Interviewer: The target is the proteic killer suppression protein from Bradyrhizobium: MIRNFKGKFAEPILQGRRVPKGFPANLAKVARRKLIMVDAATFLEALNSPPGNRLEALRGDLAGKHSIRINDQWRVVFRWTDAGPEDVEMIDYH

The starting binder is a nanobody, numbered sequentially rather than by an antibody scheme: QVQLVESGGGLVQPGGSLRLSCAASGFTISDYIFNWYRQVPGQGLEWVTSILLDGFEMYADSVKGRFTVSRDNPKSTVSLQMNSLKPEDTGVYYCMAREFFRRRKRHWGQGTQVTVSS

Predicted complex (target, then binder):
């Protein structure tokens, strides 16, 4: 269960609200599905399915976080904790 | 009144199959995530599987490939097909429905016993 969000995109999209400026409106349905997967996951490894998620541990400035893909450009990024996913946000990862 | 009622548990030999059902009443299930949990004697609740609003399925590694979750929104039911059952699958199986936006609204069934034994 998601504990908190970062940025302007994830929470409104998850709630089915109007798509914030700066996020591609045509990705909103896919993004919402990915966010629901993150919220529903009991263990991090559950997010390895489907394979198109391409669950990845991030490095550098995002060390300690993971991502799953929305498409080739956009990702859901989060920090996994025993209490659930934290700092859940959507990032343009180009 | 919101209610979830599990059924379909029973005694089965190793390698056998069971189909659990979760019948929902008092709410429209289309906006809910459904989960199956199991209580193994002497341990806490173990997550087994989830089915999302759009029918996407998630599984614990211990059951992947053997269990299949499904939902039938018009019939207000969620099902768990359990194949190739093992003694380790023994426990009380609970259905839980959770609203996505309203995380404090969780609905639990009373559970159904599954026993896998020779």

Where do they meet?

Designer: The site includes the target's helical residues Leu14, Gln15, Arg33, Ile36, Met37, Asp39 and Ala40, and loops carrying Thr42, Phe43, Ser49 and Pro50. The binder's CDR2 lies against Arg33, Ile36 and Met37, its CDR3 reaches Leu14, Gln15 and Asp39, and its framework Trp47 rests on Thr42 and Phe43. Every structure here is a prediction, and every verdict on binding is computed from those structures, not measured. Each mutant is compared with the parent, the best design up to that point.

Interviewer: What happens with Leu52 to Ile and Phe56 to Ile in the binder's CDR2?

Designer: Computed binding goes up, and this mutant becomes the parent. Ile52 keeps the target's Ile36 but lets go of Met37. Ile56 stays on Met37 and trades Ser49 and Pro50 for Arg33, while the binder's Met58 also reaches Met37. Compact, branched side chains may fit this helix better, though neither change can take the credit alone.

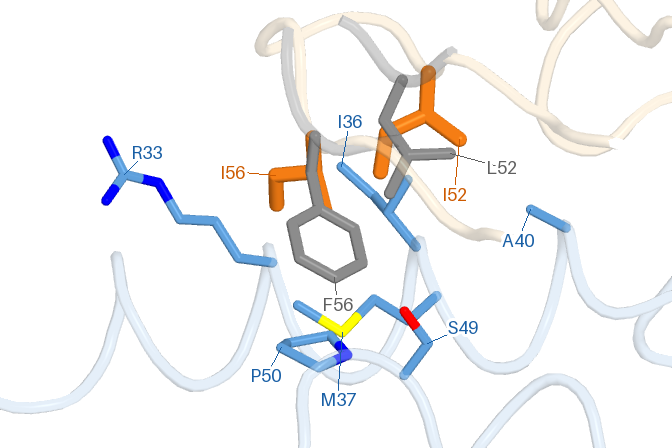
Phe56 to Ile and Leu52 to Ile, with old side chains gray, new ones orange and target residues, including Arg33, Ile36 and Met37, blue. In every panel, a dashed line is a polar contact in that particular model; the text follows the consensus of the predictions, so the two can differ.

Interviewer: And Ile56 to Leu?

Designer: Predicted affinity is lower, so Ile56 stays. Leucine touches the same target residues, Arg33 and Met37, but its neighbors rearrange. The binder gains some packing elsewhere, while its Trp47 loses Ala46 and its Met58 loses Met37. The position of the branch may matter, but the contacts give no clear explanation.

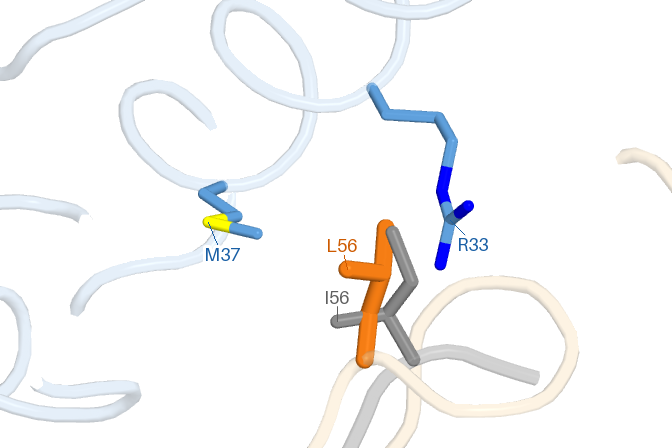
Ile56 to Leu beside the target's Arg33 and Met37.

Interviewer: What about Glu57 to Leu in CDR2 with Arg98 to Trp in CDR3?

Designer: That is expected to reduce affinity sharply, and no reliable pose emerges. In the parent, Glu57 only grazes the target's Ser49, whereas Arg98 packs on Met1 and holds Asp39 through a salt bridge and a hydrogen bond to its backbone. Tryptophan cannot supply that charge, making it the likelier culprit.

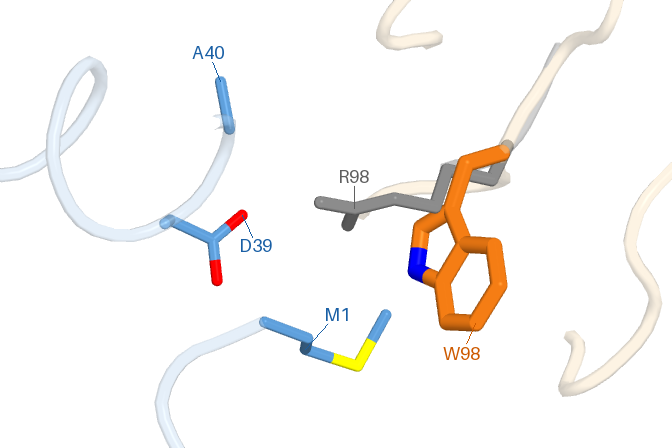
Arg98 to Trp, with the mutant laid onto the parent's pose near the target's Met1, Asp39 and Ala40.

Interviewer: How does Asp54 to Glu fare alongside Phe101 to Leu?

Designer: The mutant is predicted to bind more weakly, and the parent stands. Glu54 keeps the salt bridge to the target's Arg33, adds one to Arg32 and makes a backbone hydrogen bond to Arg33. Leu101 retains Leu14 but loses Phe5 and Gln15. That lost packing may outweigh the gains, or the longer acid may fit poorly; this pair cannot tell us which.

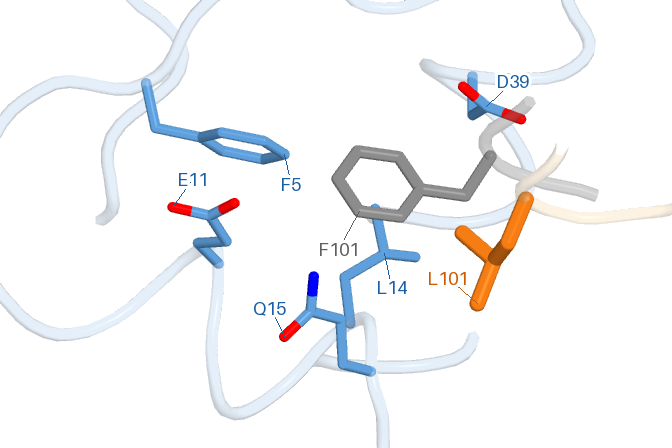
Phe101 to Leu, with the target's Phe5, Leu14, Gln15 and Asp39.

Interviewer: Suppose Phe100 to Leu accompanies Phe101 to Leu.

Designer: Predicted affinity is higher, and both leucines carry forward. Leu100 keeps the target's Ile36 and releases Leu14. This time Leu101 packs among Ile2, Phe5 and Leu14, and its backbone hydrogen-bonds to Asp39, against which the binder's Arg98 now also packs. Replacing both rings may let CDR3 settle closer into this hydrophobic patch.

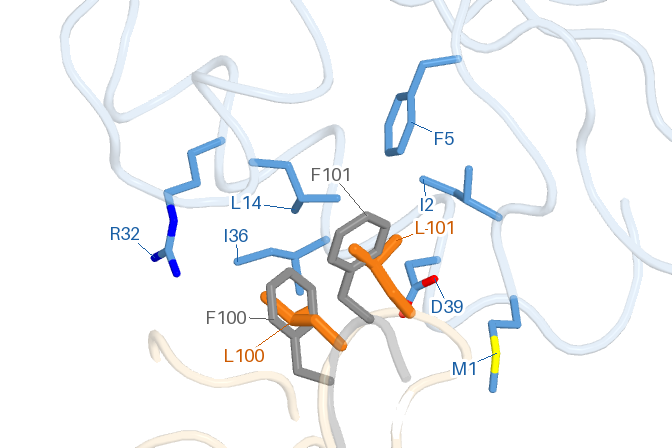
Phe101 to Leu and Phe100 to Leu among the target's Ile2, Phe5, Leu14, Ile36 and Asp39.

Interviewer: What does Arg102 to Asp do, further along CDR3?

Designer: It is expected to enhance affinity, giving a new parent. Both side chains pack on the target's Met1, and the binder's Arg98 loses its packing on Asp39, so contacts don't account for the gain. Charge might: the target's N-terminus and Arg3 are nearby, and an acid should suit them better than another positive group.

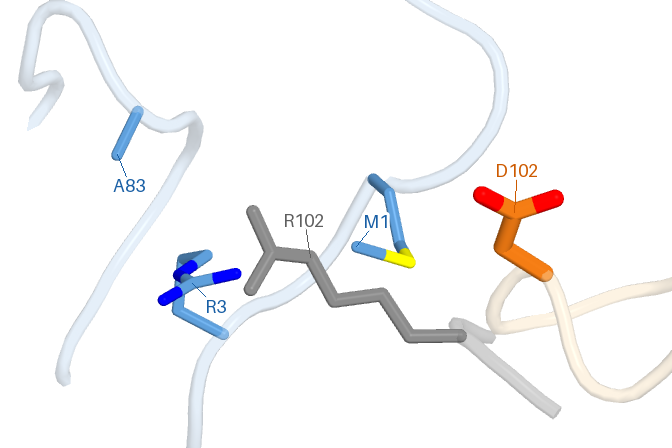
Arg102 to Asp near the target's Met1 and Arg3.

Interviewer: Take Phe34 to Met in CDR1, together with Asp54 to Glu.

Designer: Computed binding goes down, and neither is kept. Binder position 34 has no lasting contact with the target either way. Asp54 packs on the target's Arg33 and forms a salt bridge with it, but Glu54 hardly reaches it. The binder's Ile56 also loses Pro50, and its Tyr59 loses a backbone hydrogen bond to Ser49, suggesting that CDR2 shifts.

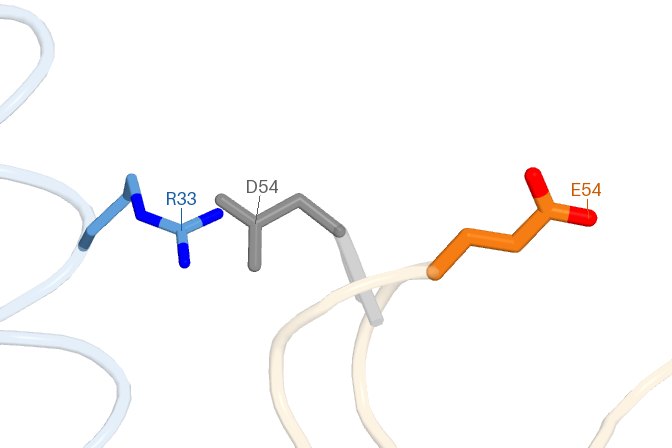
Asp54 to Glu beside the target's Arg33.

Interviewer: And Leu53 to Val with Arg98 to Phe?

Designer: Predicted affinity is far lower, with no dependable placement of the binder. The parent's Leu53 only brushes the target's Arg32 and Ile36, while phenylalanine can reproduce neither Arg98's salt bridge nor its hydrogen bond to Asp39. Both aromatic replacements point to a need for arginine, although each comes with a second change.

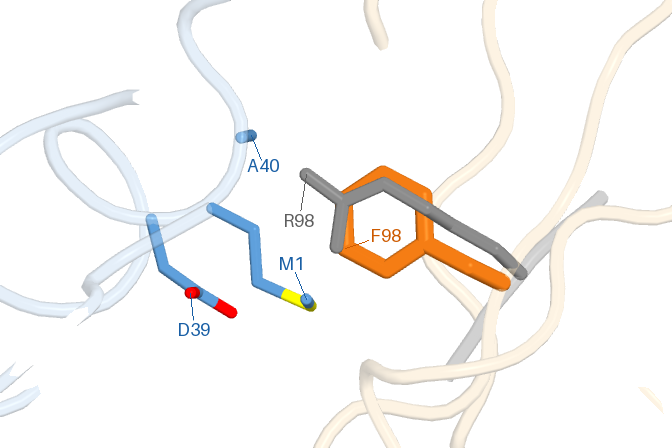
Arg98 to Phe, with the target's Met1, Asp39 and Ala40.

Interviewer: What does Asp54 to Glu do by itself?

Designer: The mutant is predicted to bind much more weakly, so Asp54 stays. Glu54 merely skims the target's Lys29 and Arg33, the salt bridge is gone, and the binder's Ile56 loses Pro50. The charge is the same, so the extra methylene presumably spoils the fit. The contacts don't explain why the drop is milder with Phe34 to Met.

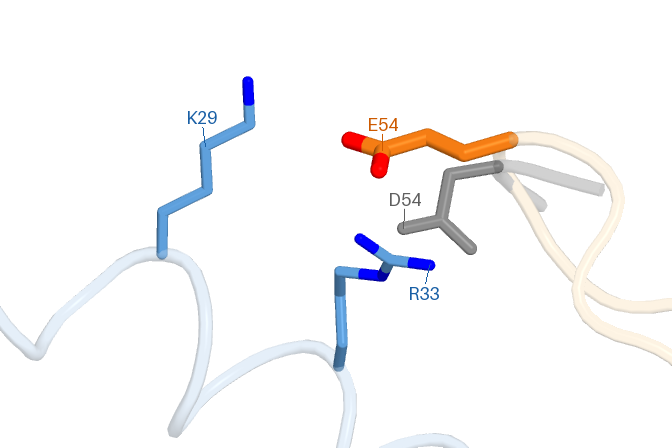
Asp54 to Glu near the target's Lys29 and Arg33.

Interviewer: How about Ile52 to Ala?

Designer: Computed binding goes down, and Ile52 remains. Alanine scarcely touches the target's Ile36, where isoleucine packs. The binder's Ile56 moves onto Ile36 and its Trp47 gains a hydrogen bond to Thr42, but the contacts with Pro50 and Ser49 go. A methyl group seems too small to fill this spot.

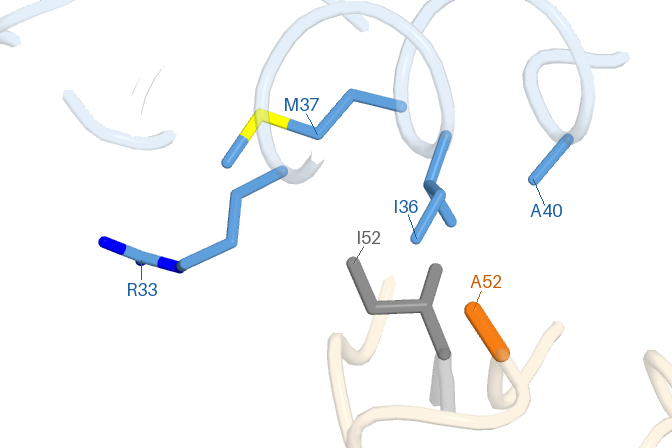
Ile52 to Ala facing the target's Arg33, Ile36, Met37 and Ala40.

Interviewer: And Leu101 to Ala?

Designer: That is expected to reduce affinity greatly, so the leucine is retained. Packing on the target's Ile2, Phe5 and Leu14 disappears, as does the backbone hydrogen bond to Asp39. Even the binder's distant Ile56 and Tyr59 lose contacts. Alanine could make that backbone bond, so the larger side chain probably helps hold the loop in position.

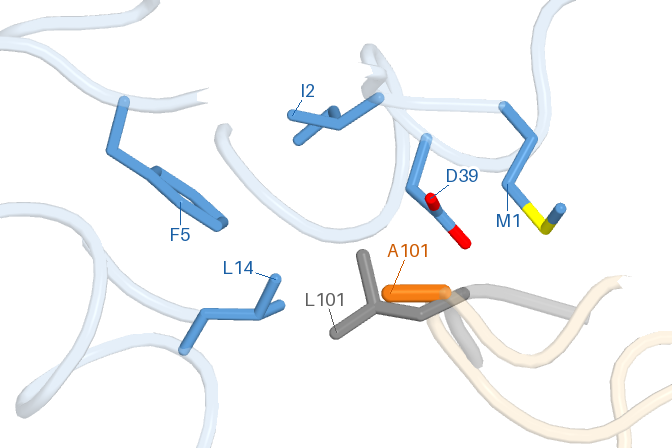
Leu101 to Ala, with the target's Ile2, Phe5, Leu14 and Asp39.

Interviewer: What comes of Asp54 to Gly with Met58 to Lys?

Designer: Predicted affinity is much lower, the pose is too uncertain to read, and the parent is unchanged. Glycine removes the acid that pairs with the target's Arg33. Lysine puts a charge where methionine lies against the nonpolar Met37, Ala41 and Ala46. Either could be responsible.

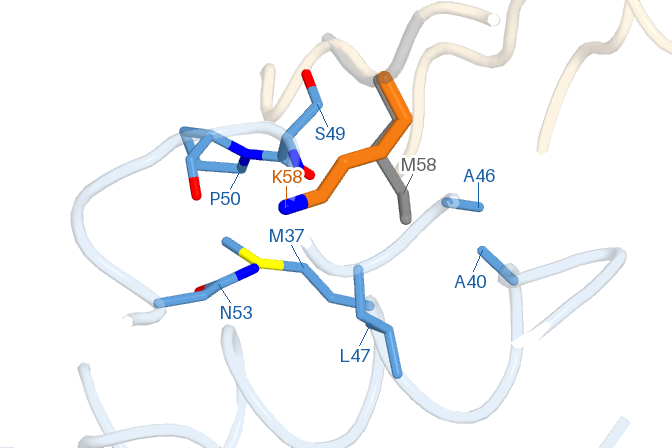
Met58 to Lys, with the mutant laid onto the parent's pose near the target's Met37, Ala40, Ala46 and Leu47.

Interviewer: What about Met58 to Trp?

Designer: It is predicted to bind more weakly, so Met58 stays. Tryptophan keeps methionine's partners, adds the target's Ala40 and Leu47, and hydrogen-bonds to the backbone of Ala46 and Ser49. However, the binder's Trp47 loses Ala46, Tyr59 loses Ser49 and Asp102 loses Met1. The rigid ring may win its contacts by displacing others, where flexible methionine can adapt.

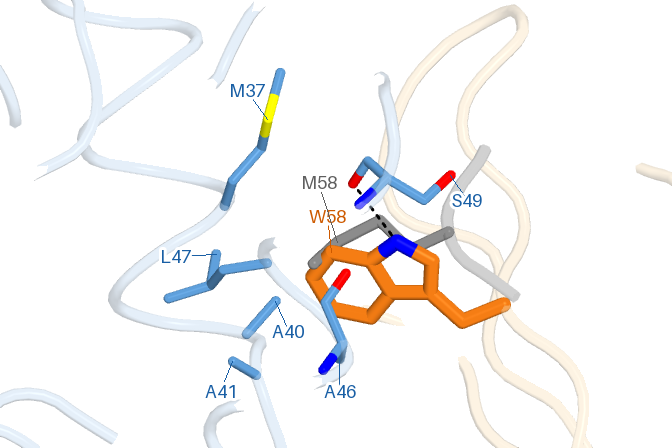
Met58 to Trp among the target's Met37, Ala40, Ala41, Ala46, Leu47 and Ser49.

Interviewer: Consider Ile33 to Val in CDR1 and Tyr59 to Phe in CDR2.

Designer: Computed binding goes down steeply, and both are dropped. Val33 still packs on the target's Ala40. Phe59 loses the backbone hydrogen bond to Ser49, though the binder's Glu57 picks one up. These modest differences don't explain so large a fall, and I can't assign it to either change.

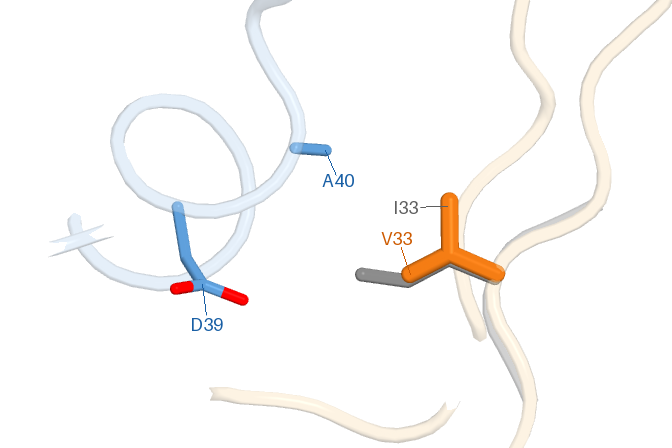
Ile33 to Val beside the target's Asp39 and Ala40.

Interviewer: What happens with Asp102 to Glu and Arg103 to Asp?

Designer: This mutant is predicted to bind more tightly and becomes the parent. Glu102 has only a faint contact with the target's Met1. Arg103 just brushes Gln15 in the old design, whereas Asp103 packs on Met1 and forms a salt bridge with Arg3. That bridge is the plausible source of the gain, though the changes come together.

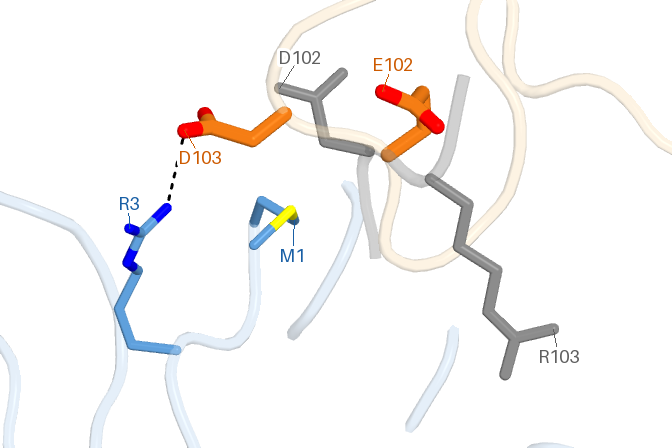
Arg103 to Asp and Asp102 to Glu, with the old binder laid onto the new pose near the target's Met1 and Arg3.

Interviewer: And on this parent, Asp54 to Glu with Glu99 to Gln?

Designer: Predicted affinity is lower, and neither carries forward. Glu54 gives up the salt bridge to the target's Arg33, and Gln99 loses what little contact Glu99 has with Asp39. Given its effect alone, Glu54 is the likelier cause.

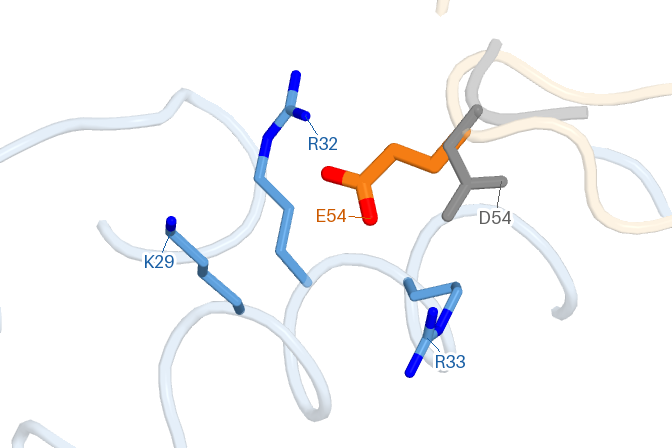
Asp54 to Glu, with the target's Lys29, Arg32 and Arg33.

Interviewer: Which design is best overall?

Designer: The one carrying Ile52, Ile56, Leu100, Leu101, Glu102 and Asp103. Its predicted affinity is far higher than the starting binder's, and its interface is modelled with confidence: QVQLVESGGGLVQPGGSLRLSCAASGFTISDYIFNWYRQVPGQGLEWVTSIILDGIEMYADSVKGRFTVSRDNPKSTVSLQMNSLKPEDTGVYYCMARELLEDRKRHWGQGTQVTVSS

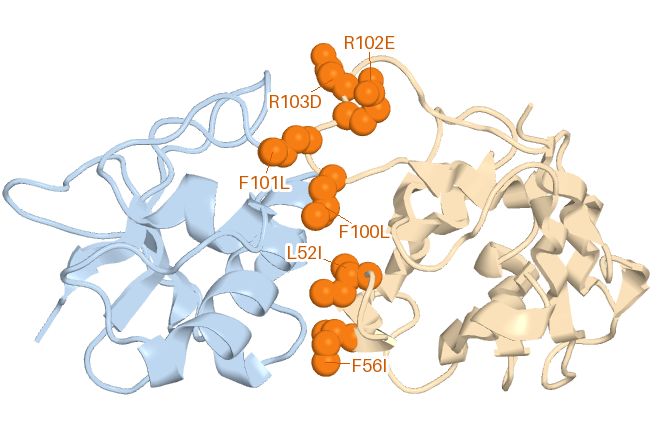
The final complex, with the target pale blue, the binder pale orange and the side chains that differ from the start as orange spheres.

Interviewer: So what does this target want from a binder?

Designer: The predictions favor medium-sized aliphatic side chains on its hydrophobic surfaces: the binder's Ile52 and Leu100 on Ile36, Ile56 and Met58 around Met37, and Leu101 among Ile2, Phe5 and Leu14. The binder's Ile33 on Ala40, Trp47 on Thr42 and Phe43, and Tyr59 at Ser49 complete the surface.

They also favor well-placed charges: the binder's short Asp54 against Arg33, Arg98 against Asp39, and acids at 102 and 103 near Met1 and Arg3. They argue against alanine at binder positions 52 or 101, glutamate at 54, leucine at 56 and tryptophan at 58. On evidence from paired changes only, also avoid aromatics at 98, glycine at 54 with lysine at 58, and valine at 33 with phenylalanine at 59.